Scientist: The target is a formate dehydrogenase sequence from unclassified Porticoccaceae: MSESKLQRLVDMINQIALNMSANGGEQMVADQVAQHLEKFWAPPMKALITQQPLGVDIGLTPIAQIAVQSLLKIQQAKLD

The starting binder is this antibody Fv: VH: EVQLVQSGAEVKKPGASVKVSCKASGYTFTEYFIYWVRQAPGQGLEWIGEILPYFDETNFNEKFKSRATLTVDTSTSTAYLELSSLRSEDTAVYYCARKGFFSYWGQGTLVTVSS VL: DIQMTQSPSSLSASVGDRVTITCKASQNIRNDLAWFQQKPGKAPKGLIRSASTLLSGVPSRFSGSGSGTDFTLTISSLQPEDFATYYCQQGYTFPLTFGQGTKVEIK

Where do they meet?

Colleague: I number each chain sequentially, marking the antibody's heavy and light chains H: and L: and leaving target residues unprefixed. CDR-H1 and CDR-H2 cover a helical patch around Pro44, Leu48 and Gln51. CDR-H3 reaches Gln51 and the stretch from Leu72 to Leu79, while CDR-L3 lies along the loop from Pro53 to Val56. All structures and effects of edits are inferred from computation, not measured.

Scientist: What does H:G100A+H:F101T do in CDR-H3?

Colleague: It outperforms the start in silico and becomes the current lead. H:Phe101 spreads across Leu72, Gln75, Gln76 and Leu79, whereas threonine keeps only Leu79. H:Ala100 now grazes that leucine, and H:Phe102 loses it. Smaller contact coverage doesn't explain the gain; perhaps the loop sits better without a bulky ring or a flexible glycine.

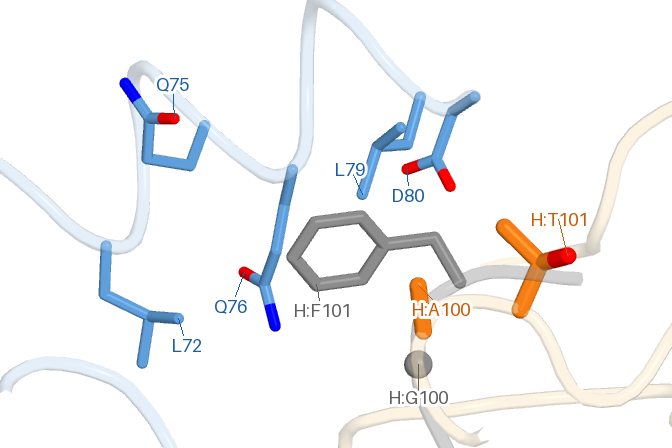
H:G100A+H:F101T near Leu72, Gln75, Gln76 and Leu79, with old side chains gray, new ones orange and target residues blue. Dashes in these pictures mark polar contacts in a single prediction; the text goes by what most predictions agree on, which may be fewer bonds.

Scientist: And L:L96I in CDR-L3?

Colleague: It is predicted to be harmless but no help, so the current lead stays. Leucine brushes Pro53, while its isomer has no steady contact. H:Glu57 also loses its hold on Lys5, and L:Phe94 on Val56, at no evident cost.

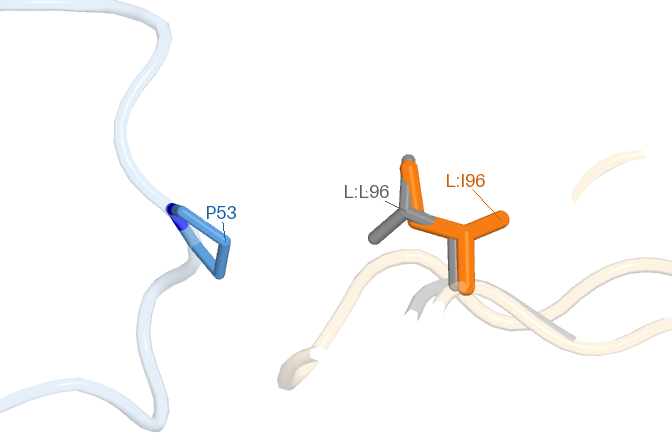
L:L96I beside Pro53.

Scientist: How about L:N31S+L:G91L?

Colleague: The pair comes out ahead in the prediction and is carried forward. Neither asparagine nor serine at L:31, in CDR-L1, steadily touches the target. In CDR-L3, glycine skims Pro53 and Leu54, and leucine only Pro53. The benefit may lie in loop shape, and neither edit can be credited alone.

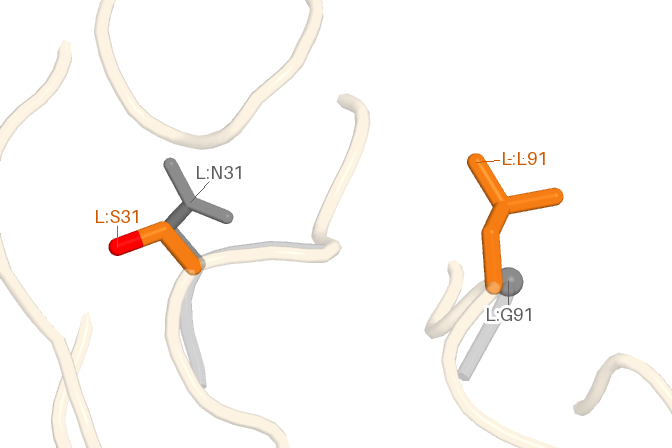
L:N31S+L:G91L, with no target residue close enough to be drawn.

Scientist: What happens with H:K99Q+L:T93V?

Colleague: It underperforms the current lead badly in silico. In CDR-H3, H:Lys99 donates a hydrogen bond to the Gln51 backbone, but the shorter, neutral glutamine hardly reaches that residue. In CDR-L3, valine rests against Gly55 as threonine does, though without a hydroxyl. Either loss could matter.

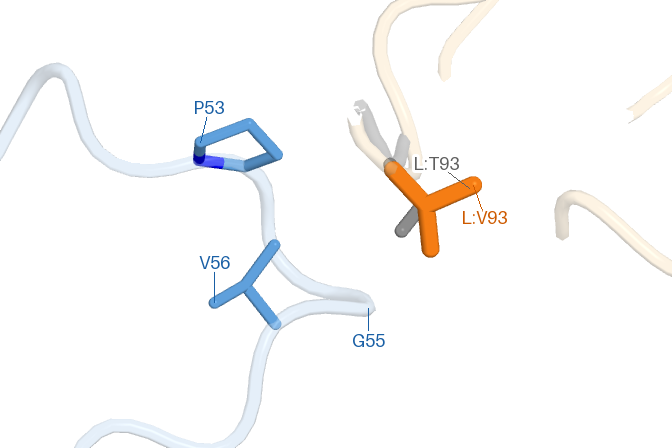
L:T93V with Pro53, Gly55 and Val56.

Scientist: What about L:Y92H in CDR-L3?

Colleague: That is predicted to destabilize the complex greatly. Histidine keeps tyrosine's contacts with Leu54 and Gly55, including the backbone-to-backbone hydrogen bond to Gly55, so the contacts don't account for it. Possibly the smaller, more polar ring covers this loop less well.

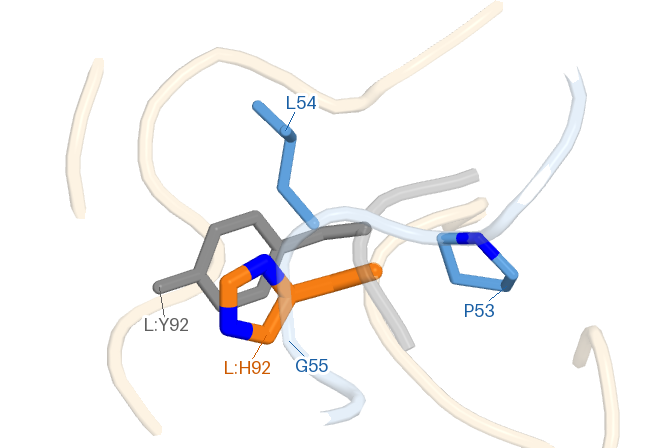
L:Y92H alongside Pro53, Leu54 and Gly55.

Scientist: And H:Y54F+H:F55L in CDR-H2?

Colleague: This variant comes out far behind in the prediction. H:54 still meets Pro44 without its hydroxyl. H:Phe55 nestles among Lys5, Pro44, Met45 and Leu48; leucine gives up Met45, although its backbone gains a hydrogen bond to Lys5. This largely nonpolar patch may prefer a broad ring, but the missing hydroxyl could contribute.

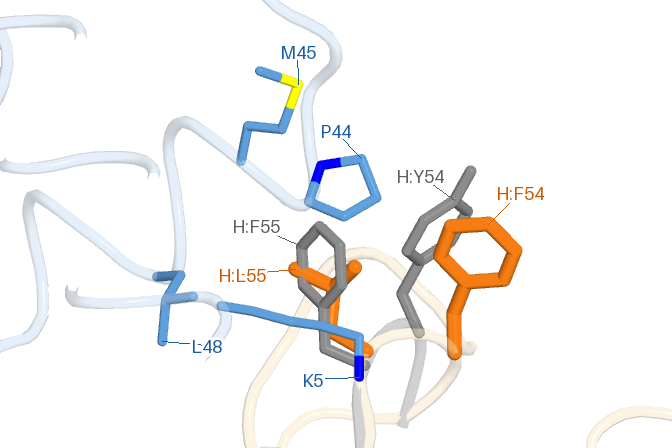
H:Y54F+H:F55L with Lys5, Pro44, Met45 and Leu48.

Scientist: How does L:R49T+L:T93M fare?

Colleague: It is predicted to be harmful. The framework residue L:Arg49 lies against Gln76 and hydrogen-bonds to it, while the short threonine scarcely reaches. Methionine preserves the Gly55 contact at L:93, and H:Glu57 loses its hydrogen bond to the Lys5 backbone. The lost bonds or the replacement of L:Thr93 could be responsible.

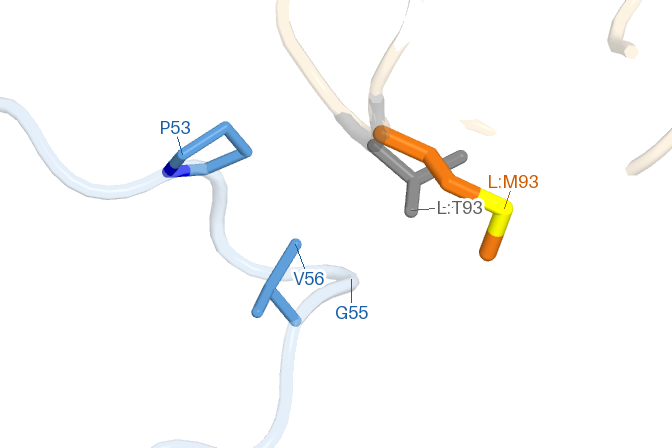
L:T93M near Pro53, Gly55 and Val56.

Scientist: What of L:S50R+L:F94W?

Colleague: It comes out about level in the prediction and isn't kept. Arginine in CDR-L2 only grazes Gln76, like serine, and tryptophan in CDR-L3 covers Pro53 and Val56, like phenylalanine. L:Arg49 gains a hydrogen bond to the Gln76 backbone, but the enlarged side chains find no new partners.

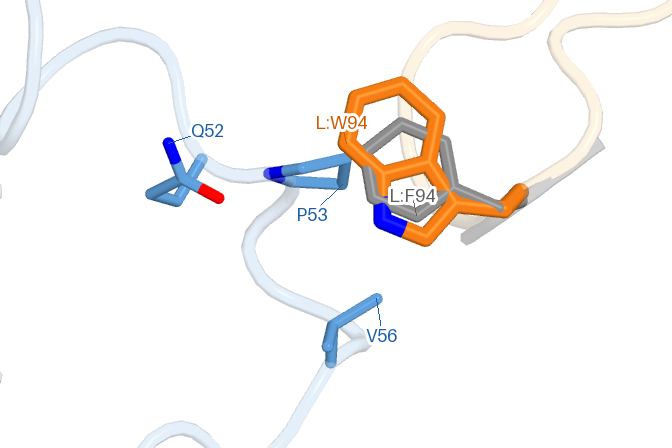
L:F94W beside Gln52, Pro53 and Val56.

Scientist: And H:E31Q+L:F94Y?

Colleague: In silico it underperforms by a wide margin. Glutamine in CDR-H1 retains Pro43 and Pro44, and tyrosine retains Pro53 and Val56, though the bond from H:Glu57 to the Lys5 backbone disappears. Removing a charge or placing a hydroxyl beside nonpolar residues might be costly; the contacts don't settle it.

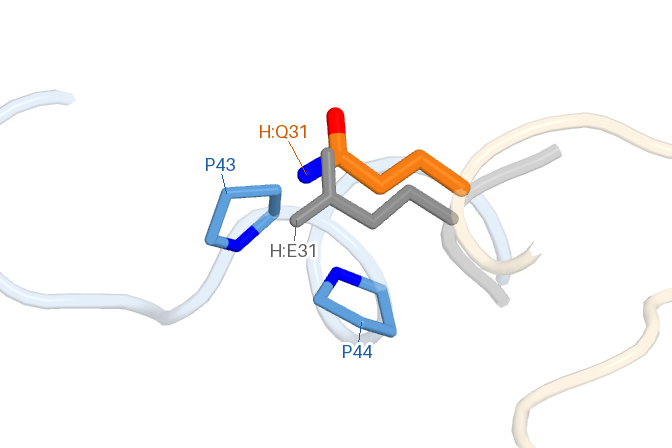
H:E31Q next to Pro43 and Pro44.

Scientist: What does L:D32E do in CDR-L1?

Colleague: It is predicted to stabilize the complex and joins the current lead. Aspartate only brushes Leu54, whereas glutamate settles against it. Since the charge is unchanged, the reach of the extra methylene is the likely reason.

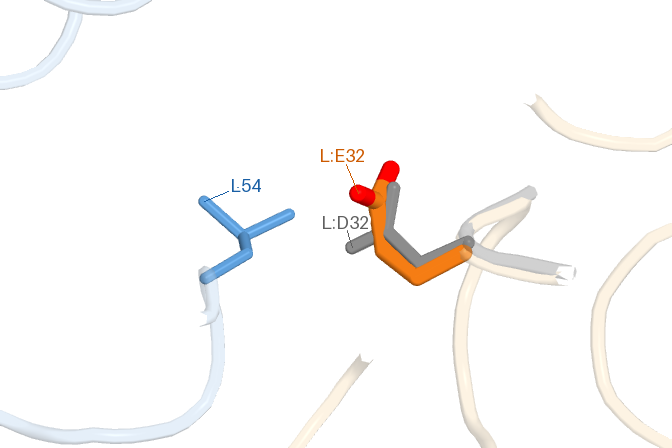
L:D32E beside Leu54.

Scientist: How about H:L52S+H:T101I?

Colleague: That comes out behind in the prediction. H:Leu52 in CDR-H2 leans on Ala47 and Leu48, while the small, polar serine just skims Leu48. Isoleucine keeps threonine's Leu79 contact, and H:Glu31 loses Pro44. Reduced nonpolar coverage of the helix is a plausible cause, though not an isolated one.

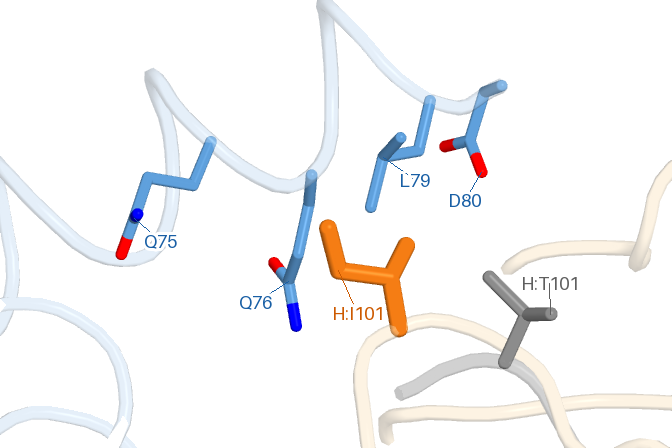
H:T101I with Gln75, Gln76, Leu79 and Asp80.

Scientist: And H:L52M by itself?

Colleague: It is predicted to be harmless, leaving the current lead unchanged. Methionine trades Ala47 and Leu48 for Pro44, which suggests that another sizeable nonpolar side chain can serve here.

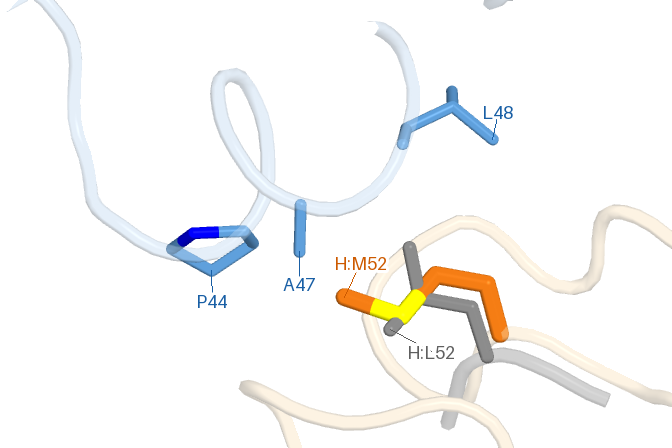
H:L52M near Pro44, Ala47 and Leu48.

Scientist: What happens with H:F55R+L:Y92M?

Colleague: It is predicted to be very harmful. The edits remove the ring facing the patch around Met45 and the ring lying over Leu54 and Gly55. The variant can't be placed reliably on the target, so its contacts are unknown, but a charged arginine seems ill suited to that patch beside Lys5.

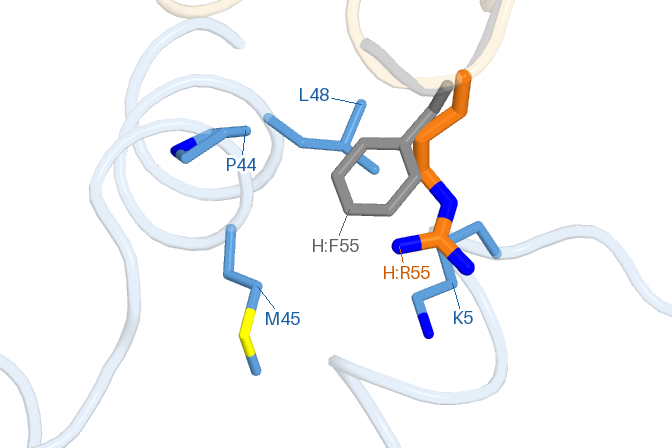
H:F55R, laid onto the earlier design's pose, with Lys5, Pro44, Met45 and Leu48.

Scientist: And H:F55P+L:S50V?

Colleague: This pair underperforms severely in silico. Proline retains Lys5 and Leu48 but loses Pro44 and Met45, and may distort the loop. Valine drops serine's faint touch on Gln76. Elsewhere, L:Thr93 gains contact with Gly55, while H:Lys99 loses its bond to Gln51.

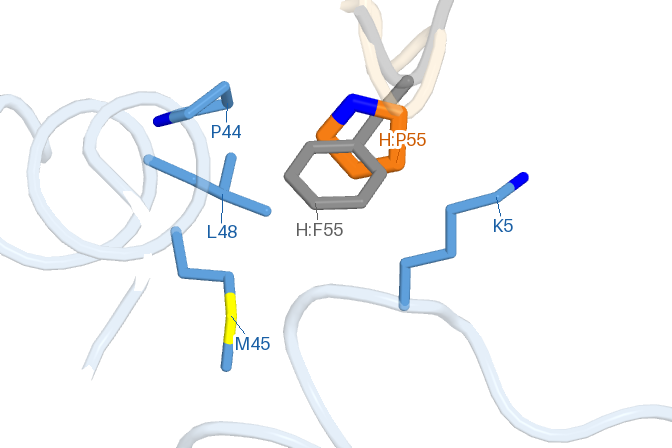
H:F55P among Lys5, Pro44, Met45 and Leu48.

Scientist: What about H:A100L+H:T101F in CDR-H3?

Colleague: It is predicted to destabilize the complex. Leucine presses on Leu79, which alanine only grazes, and phenylalanine adds Gln76 to threonine's Leu79. More contact brings no benefit here, perhaps because the loop accommodates bulk poorly.

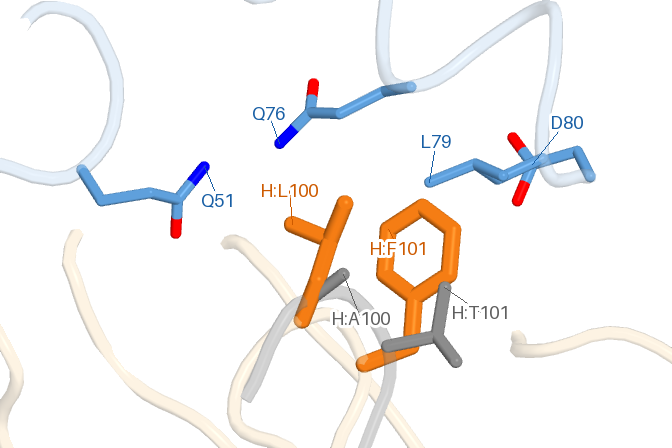
H:A100L+H:T101F with Gln51, Gln76, Leu79 and Asp80.

Scientist: How does H:K99S+L:R49L do?

Colleague: It roughly ties in silico, so the current lead stands. Serine forfeits lysine's bond to Gln51. Leucine still touches Gln76 but lacks arginine's hydrogen bond there and its salt bridge to Asp80, and H:Glu57 loses its bond to Lys5. New contacts may compensate: H:Thr101 meets Gln76, L:Leu55 meets Asp80, and the L:Ser56 backbone hydrogen-bonds to Asp80. Neither positive residue therefore looks indispensable.

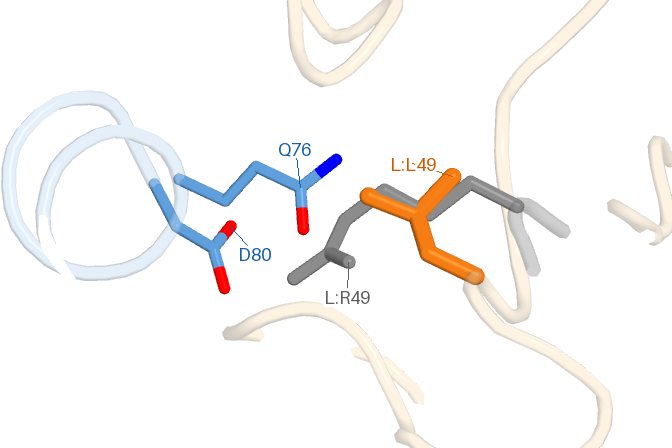
L:R49L beside Gln76 and Asp80.

Scientist: And H:Y54F+H:F55T?

Colleague: It comes out far behind in the prediction. H:54 keeps Pro44, but threonine at H:55 holds only Lys5, losing Pro44, Met45 and Leu48. H:Glu57 also loses its bond to the Lys5 backbone. A small polar side chain probably cannot replace the ring's nonpolar surface.

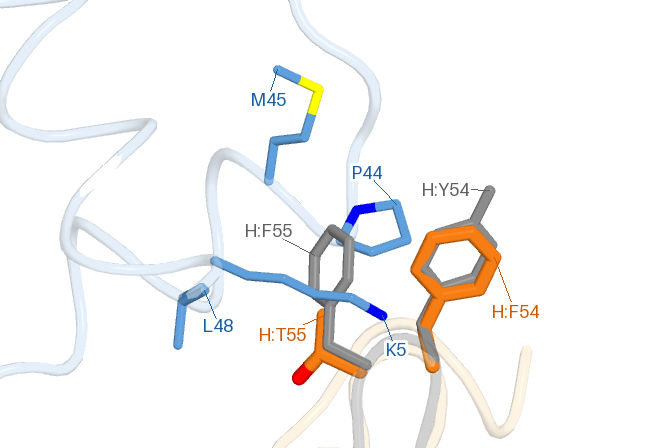
H:Y54F+H:F55T near Lys5, Pro44, Met45 and Leu48.

Scientist: What does H:T30W+H:T101Y do?

Colleague: It is predicted to destabilize the complex sharply. Tryptophan in CDR-H1 merely brushes Pro44, as threonine does. Tyrosine keeps Leu79 and adds Gln76, with a hydrogen bond to its backbone. Those contacts don't explain the drop, though either large ring might be hard to accommodate.

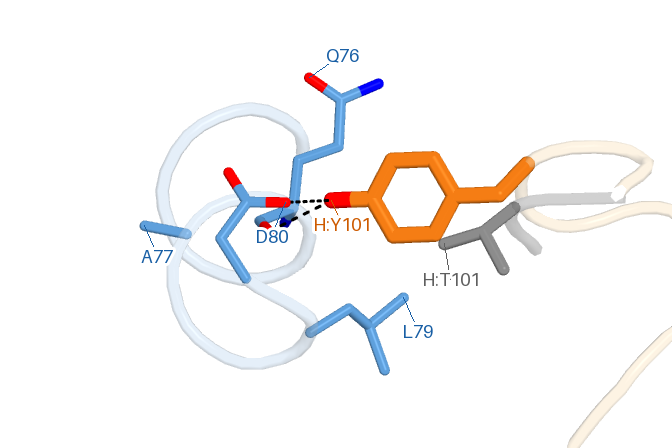
H:T101Y with Gln76, Ala77, Leu79 and Asp80.

Scientist: Which design is best overall?

Colleague: The one carrying H:G100A+H:F101T+L:N31S+L:D32E+L:G91L. It far outperforms the start in silico, and its interface is confidently predicted. Its sequence is: VH: EVQLVQSGAEVKKPGASVKVSCKASGYTFTEYFIYWVRQAPGQGLEWIGEILPYFDETNFNEKFKSRATLTVDTSTSTAYLELSSLRSEDTAVYYCARKATFSYWGQGTLVTVSS VL: DIQMTQSPSSLSASVGDRVTITCKASQNIRSELAWFQQKPGKAPKGLIRSASTLLSGVPSRFSGSGSGTDFTLTISSLQPEDFATYYCQQLYTFPLTFGQGTKVEIK

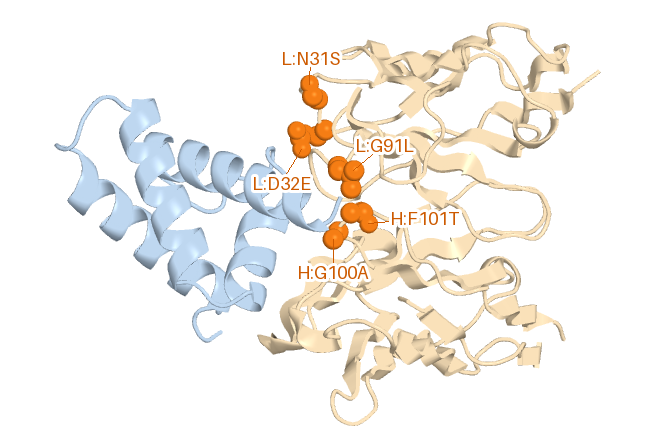
The final complex, with the target pale blue, the binder pale orange and side chains that differ from the start as orange spheres.

Scientist: So what does this target want from a binder?

Colleague: On the helical patch, the predictions favor nonpolar cover: phenylalanine at H:55 and leucine or methionine at H:52, flanked by H:Phe33, H:Tyr54 and the glutamates at H:31 and H:57. Every variant replacing H:Phe55 falls far behind, though each carries a second edit.

Along the loop from Pro53 to Val56, they favor tyrosine over histidine at L:92 and glutamate over aspartate at L:32, both shown by single edits, with phenylalanine or tryptophan at L:94. Near Leu79, they favor the compact pair H:Ala100 and H:Thr101. H:Lys99 and L:Arg49 supply polar links to Gln51, Gln76 and Asp80, although one joint replacement is tolerated.

The predictions argue against giving up the rings at H:55 and L:92 and, more tentatively, against enlarging H:100 or H:101, shrinking H:52 or replacing L:Thr93.